The starting design is an 87-residue minibinder that lays two helices against a cytochrome c domain-containing protein from Xanthomonadaceae.

Target sequence: MRRQHRRLMLWGILATTLLLFGCTPDATPNMRASKQAELGKVLFFDSSLSLDRQVSCATCHVAAKSFTDGRPVSVGVHGRSGTRNAPGLPEVRLYSELFWDGRERKLDAAVLQPLTNPKEMGNSGLYSLLDQINTQDRYKSLAQESFGVASLNEERLGIAIEAYLRSLPMPATRYDLSVTTPSLLSEEEAAGLALFRGKAACAGCHTLAGTPAALTDQLYHHTGVGFEQVAGDVAGMLRRLDDAKRQGQPIGDVVLSDADVAELGRFAVTRRPLDLGAFRTPTLRNVALTAPYMHDGSIATLREAVEREIYYRSLSRGMAINLTVTEQQQLIAFLGTFTTADSQAN

Starting design: SEDAEVRQVLEDILDNAEEVLQEYLDLIMAGNAPESELAKLTLDFNILMGRVDLFMEKPPDLTPETVRDIEERAAAARRLGREIAAL

Here is the predicted structure of the unmutated complex.
Amino acid sequence: MRRQHRRLMLWGILATTLLLFGCTPDATPNMRASKQAELGKVLFFDSSLSLDRQVSCATCHVAAKSFTDGRPVSVGVHGRSGTRNAPGLPEVRLYSELFWDGRERKLDAAVLQPLTNPKEMGNSGLYSLLDQINTQDRYKSLAQESFGVASLNEERLGIAIEAYLRSLPMPATRYDLSVTTPSLLSEEEAAGLALFRGKAACAGCHTLAGTPAALTDQLYHHTGVGFEQVAGDVAGMLRRLDDAKRQGQPIGDVVLSDADVAELGRFAVTRRPLDLGAFRTPTLRNVALTAPYMHDGSIATLREAVEREIYYRSLSRGMAINLTVTEQQQLIAFLGTFTTADSQAN
Amino acid sequence: SEDAEVRQVLEDILDNAEEVLQEYLDLIMAGNAPESELAKLTLDFNILMGRVDLFMEKPPDLTPETVRDIEERAAAARRLGREIAAL
Repeated sequence: MRRQHRRLMLWGILATTLLLFGCTPDATPNMRASKQAELGKVLFFDSSLSLDRQVSCATCHVAAKSFTDGRPVSVGVHGRSGTRNAPGLPEVRLYSELFWDGRERKLDAAVLQPLTNPKEMGNSGLYSLLDQINTQDRYKSLAQESFGVASLNEERLGIAIEAYLRSLPMPATRYDLSVTTPSLLSEEEAAGLALFRGKAACAGCHTLAGTPAALTDQLYHHTGVGFEQVAGDVAGMLRRLDDAKRQGQPIGDVVLSDADVAELGRFAVTRRPLDLGAFRTPTLRNVALTAPYMHDGSIATLREAVEREIYYRSLSRGMAINLTVTEQQQLIAFLGTFTTADSQAN
Repeated sequence: SEDAEVRQVLEDILDNAEEVLQEYLDLIMAGNAPESELAKLTLDFNILMGRVDLFMEKPPDLTPETVRDIEERAAAARRLGREIAAL
């Protein structure tokens, strides 16, 4: 004599098992985007993807330098110099048009241009590069995880690198935090903000709107840098540009190979007279850390860049913008507040 | 020729400057023109005319005829701009 206690434990196991089978038939978009970013990261740092096997995307976009290279112009395969300053990469999501001249509207297409540019990674075309990638077991595995296919094509290559760039953190600047916490600005920096909005008129192009502030109007402006060269030889520049276009050269190949044609700016893309010698307004995010300045890196210091910008805007407005030495110091101090917490090396 | 190519660039700049003046005039004549749009058009006109001035300071192998014709068009555009601004 002692009691039968068979407890009903068999029913709970069946119910739990049935609920699990219906939840995830396919990979989610977020899981694929994460795997694509992982593949894009491996591609971004792989120097074997260049003609001389010494240059990667990371060669010109150094993480410790806010994804710039600290040079006036980029240096590619075989030590070849380009014509344009390397911009920071986290900020590319702020732009609707890409490169200094706005020649590309899609980030997944833009990231492919350096791979074949003779002044950058120098491959003659993407076909042989994709063959090289697709013979490697690590890339086959990453492509399978990222796209469900153990190979990359041109489209998937662009998507993977884009996914990595979009995964980069873009933290608030000290200025962004100061919008709700004004005590984060010193008295000197607060005086600089007043100049930025007012007398110096910087906010007209480098908008303080947004959270975080974009610090660009995404329009095209001229600082006067390089225009005297354009005025001196525009006919020759146009002949060379038109000849290259007739030969099927991409605009990016021409402007990175010909320093004089590069000074045509947006005009090389649009042929609009107002765009002659105009360049996209760069973001001021981390500007104090990303010397040298301008589209060609020709201005060594932030002080000189501010002086040049104010001089040209004084001419364009027909009204002098005069800053005292103290006011220049206040403005430059304020520009330092566009610095992010993650600007240090990882 | 170099004269013809540079002349075409200058004429394209002046064509754009004249279009900017026409757009400004159209906005004024329509009434209730936004101040920000008029200011933008004024800036665009000044930029375009300033580019003509830079070309003409050291004209790159232009014939005297081209120099005269461009200077006459530029002066006419500036006169029209002043007349429109007086409205």

On the binder's first helix, E5 forms a salt bridge with target R239, V9 rests on target V234, and N16 hydrogen-bonds to the target backbone. The second helix runs from L43, against target S316, to L54 and F55, against target F227. In between, it covers a nonpolar patch formed by target P273, L274 and L276.

All structures and outcomes here are computed, and none comes from a laboratory measurement.

## Step 1: position 44

When D to L at position 44 is applied, contact with the target should weaken sharply. Binder D44 lies against target L274, so leucine looks like a natural partner, yet the variant cannot be placed reliably on the target. The old contact does not explain the loss. D44 stays.

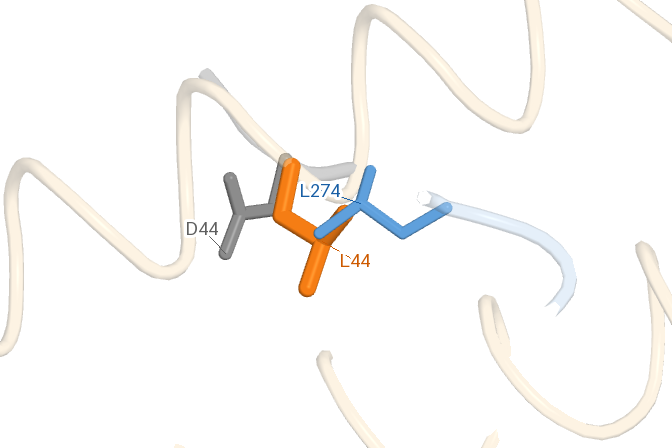
D to L at position 44, overlaid on the earlier pose, with the old side chain gray, the new one orange and target L274 blue. Throughout, dashed lines are the polar contacts of just the one model drawn; the text counts only contacts that most of the models share.

## Step 2: position 46

The short version for N to M at position 46: much worse predicted binding. Binder N46 only grazes target S316, and with methionine no dependable binding arrangement emerges. A longer, nonpolar side chain may suit this polar edge poorly, though so light a contact is thin evidence. The swap is dropped.

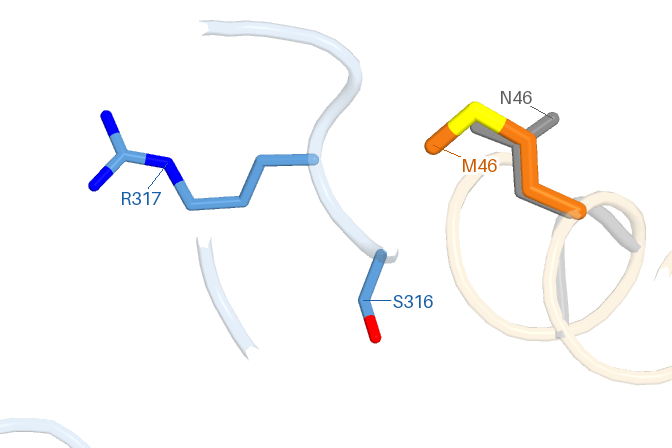
N to M at position 46, overlaid on the earlier pose, with target S316 and R317.

## Step 3: position 47

I to R at position 47 is predicted to make a looser binder than the working design. Binder I47 sits on target L274, whereas the arginine variant has no clear placement. A long, charged side chain probably fits badly against that leucine, and I47 is kept.

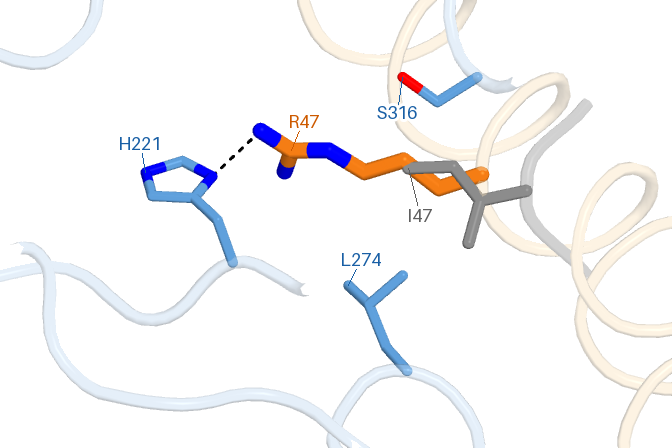
I to R at position 47, with target H221, L274 and S316.

## Step 4: position 16

With N to I at position 16, binding is expected to weaken greatly. Binder N16 touches target P273 and hydrogen-bonds to the backbone of target L274. An isoleucine side chain cannot make that bond, which may be why the variant's position on the target becomes uncertain. N16 remains.

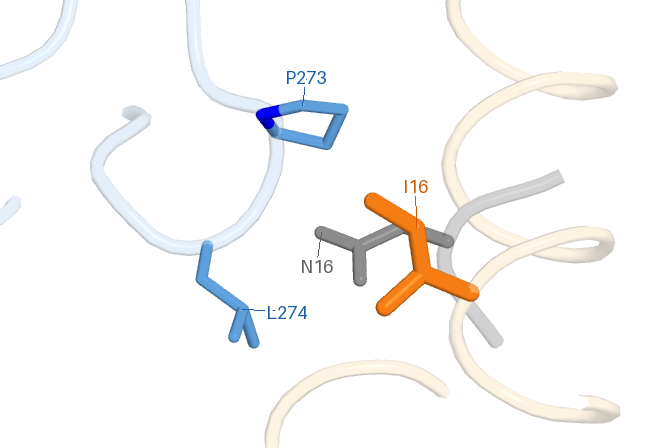
N to I at position 16, with target P273 and L274.

## Step 5: position 43

The prediction for L to E at position 43: much better binding. Binder L43 simply leans on target S316. Glutamate keeps that contact, hydrogen-bonds to the serine and forms a salt bridge with target R313, so an acid appears to match this polar, positively charged surface.

Elsewhere, binder I47 reaches target S316, and binder R51 meets target H222 while losing its hydrogen bonds to the target backbone. E43 enters the working design.

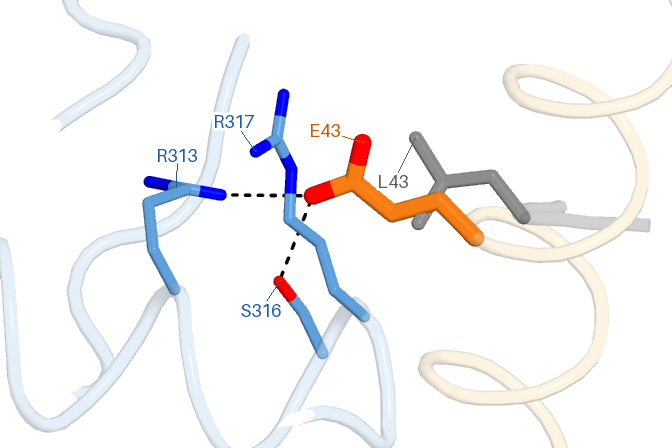
L to E at position 43, with target R313, S316 and R317.

## Step 6: position 43

E to H at position 43 gives a far looser binder in the prediction. Histidine only brushes target S316, losing both the hydrogen bond to it and the salt bridge to target R313. Binder R51 regains a hydrogen bond to the backbone of target L276, apparently without making up the difference. This suggests that negative charge matters here beyond polarity alone. E43 stays.

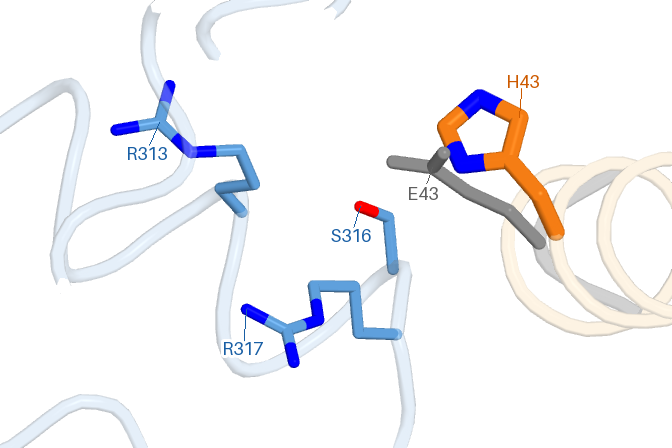
E to H at position 43, with target R313, S316 and R317.

## Step 7: position 55

When F to I at position 55 is applied, modelled binding strengthens. Binder F55 touches target F227, A231, V234 and L276, while isoleucine keeps only A231. Binder E5 also comes off target A235. The shrinking contacts do not explain the gain, although a smaller side chain might let the helix seat more comfortably. I55 is carried forward.

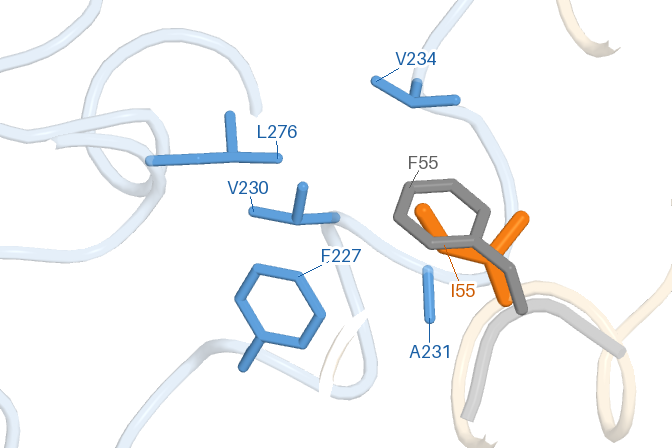
F to I at position 55, with target F227, V230, A231, V234 and L276.

## Step 8: positions 47 and 51

The short version for I to V at position 47 with R to D at position 51: about the same predicted binding. Binder V47 keeps target H222 and L274 but no longer reaches S316. Binder D51 stays on target F227 and loses the arginine's packing and hydrogen bond with H222, while binder I13 gains target L276.

The charge reversal hints that position 51 need not be positive, though the swaps could offset each other. Neither is kept.

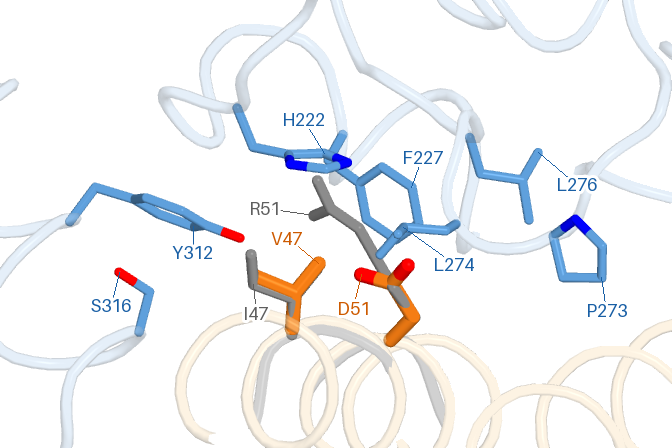
I to V at position 47 and R to D at position 51, with target H222, F227, P273, L274, L276, Y312 and S316.

## Step 9: position 55

I to Y at position 55 is expected to make the binder much looser than the working design. Binder I55 fits against the small target residue A231, and the tyrosine variant finds no convincing fit. Since phenylalanine also trails isoleucine, an aromatic ring may be too bulky here, and tyrosine adds a hydroxyl that could be costly to bury. I55 remains.

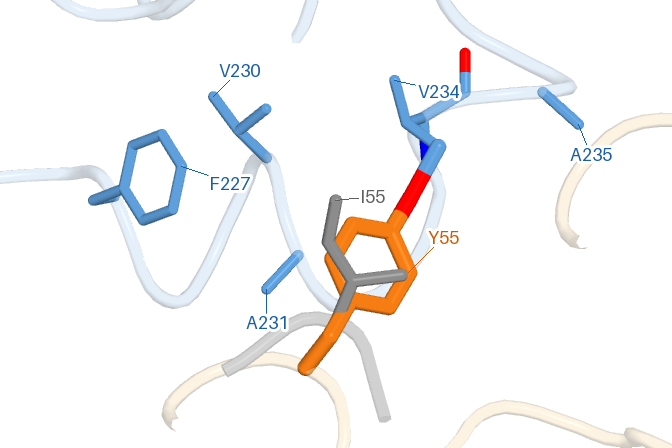
I to Y at position 55, with target F227, V230, A231, V234 and A235.

## Step 10: position 32

After N to D at position 32, predicted binding persists essentially unchanged. This position lies in a binder loop, where neither side chain makes lasting contact with the target, so the added charge probably has little to act on. The working design keeps N32.

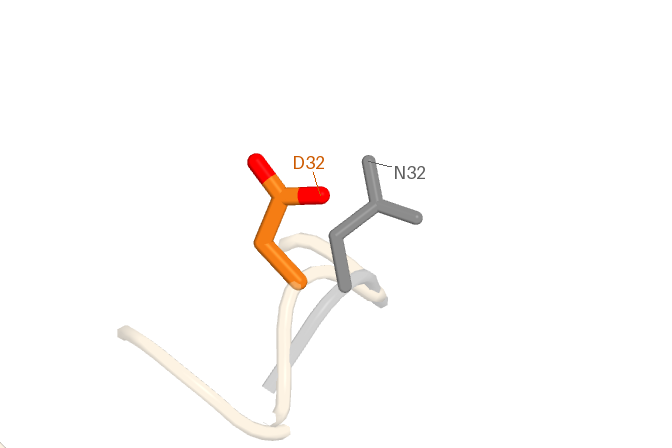
N to D at position 32, with no target residue near enough to draw.

## Step 11: position 9

The prediction for V to W at position 9: far worse binding. Binder V9 makes a compact nonpolar contact with target V234. With tryptophan, the complex cannot be modelled with confidence, plausibly because the large ring has too little room. The swap is dropped.

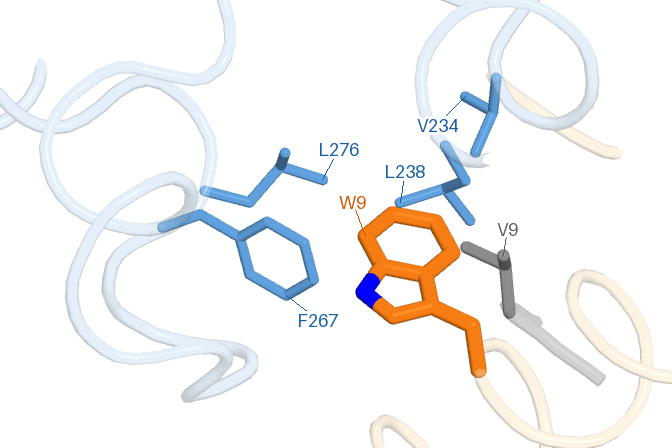
V to W at position 9, with target V234, L238, F267 and L276.

## Step 12: positions 51 and 59

R to M at position 51, together with P to H at position 59, is predicted to make a tighter binder. Binder R51 contacts target H222 and F227. Methionine gives up H222 and settles among target F227, L274 and L276, a natural setting for a flexible, nonpolar chain. In the binder's loop, P59 has no stable contact, whereas H59 hydrogen-bonds to the backbone of target A231.

Binder I13 also gains target L276, and binder L54 gains target E228 and A231. Either swap or both could account for the improvement, and both are carried forward.

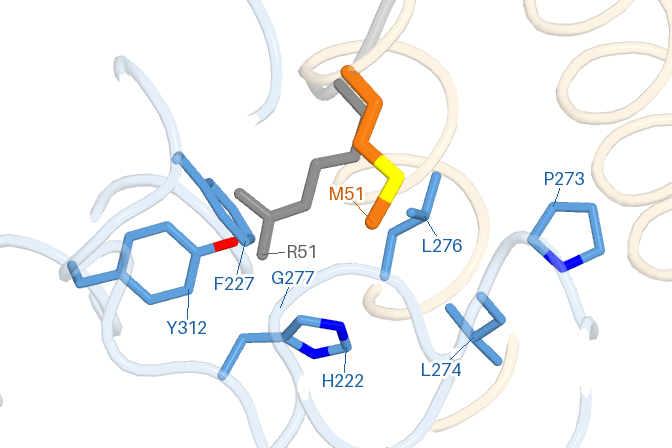
R to M at position 51, with target H222, F227, P273, L274, L276, G277 and Y312.

## Step 13: positions 5 and 58

When E to Q at position 5 and K to Y at position 58 are applied, binding is expected to weaken. Binder Q5 still touches target R239, but a hydrogen bond replaces the salt bridge. Binder Y58 covers target E228, A231 and G232 as lysine does, without the charge pairing to E228. Binder E43 also loses its bridge to target R313.

Lost electrostatic attraction is a reasonable explanation, though neither swap can be singled out. Both are dropped.

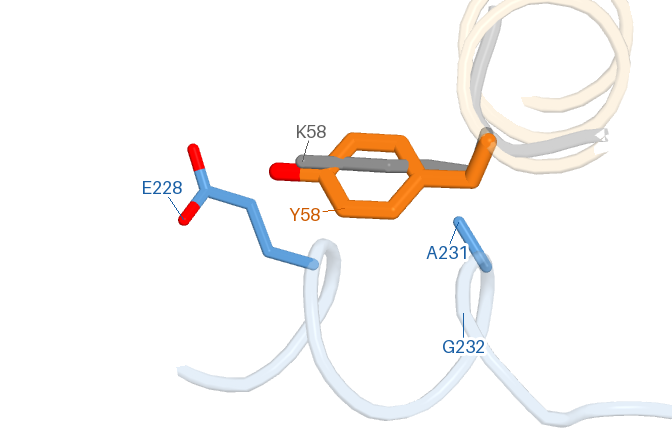
K to Y at position 58, with target E228, A231 and G232.

## Step 14: positions 2 and 47

The short version for E to Q at position 2 with I to Q at position 47: little or no change in predicted binding. In the working design, binder E2 forms a salt bridge with target R239, while Q2 has no consistent partner. Binder Q47 keeps target H222 and L274 and trades S316 for packing and a hydrogen bond with Y312.

Binder H59 gains target G232, but binder E43 loses its bridges to target R313 and R317 and its hydrogen bond to S316. The gains and losses may cancel. Neither swap is kept.

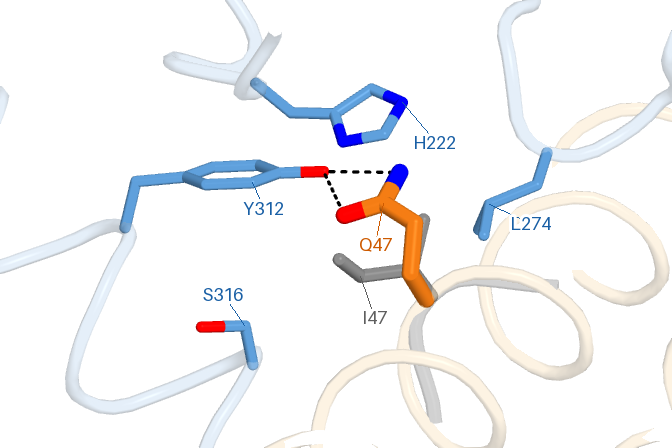
I to Q at position 47, with target H222, L274, Y312 and S316.

## The resulting design

The best design overall comes from step 12 and differs from the start by E43, M51, I55 and H59. It is predicted to bind far better than the start, with a confidently modelled interface.

Final sequence: SEDAEVRQVLEDILDNAEEVLQEYLDLIMAGNAPESELAKLTEDFNILMGMVDLIMEKHPDLTPETVRDIEERAAAARRLGREIAAL

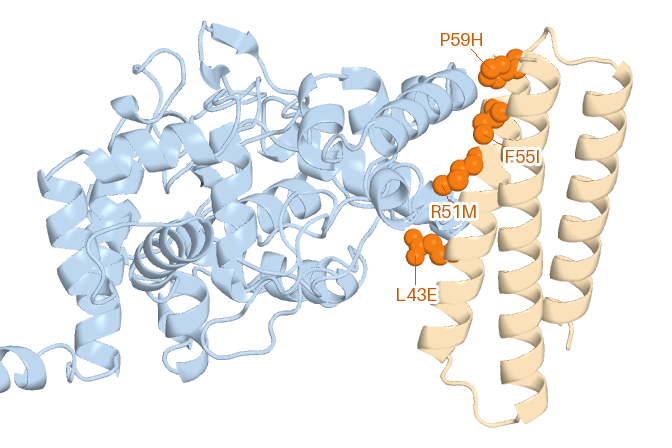
The whole final complex, with the target pale blue, the binder pale orange and the side chains that differ from the start as orange spheres.

## What this target wants

The predictions favor a nonpolar center. Binder I13, I47, L48, M51 and L54 cover the patch made by target F227, P273, L274 and L276, while compact side chains at binder positions 9 and 55 meet target V234 and A231.

Around that center, they favor matched charges and hydrogen bonds. The clearest case is glutamate at binder position 43, facing target R313, S316 and R317. Binder N16, D44 and N46 are best retained, judging by one replacement each. Support for binder E5 and K58, opposite target R239 and E228, comes only from paired swaps, as does support for binder M51 and H59.

On the binder, the predictions argue against aromatic bulk at positions 9 and 55, arginine at 47, leucine or histidine at 43, and the nonpolar replacements tried at 16, 44 and 46.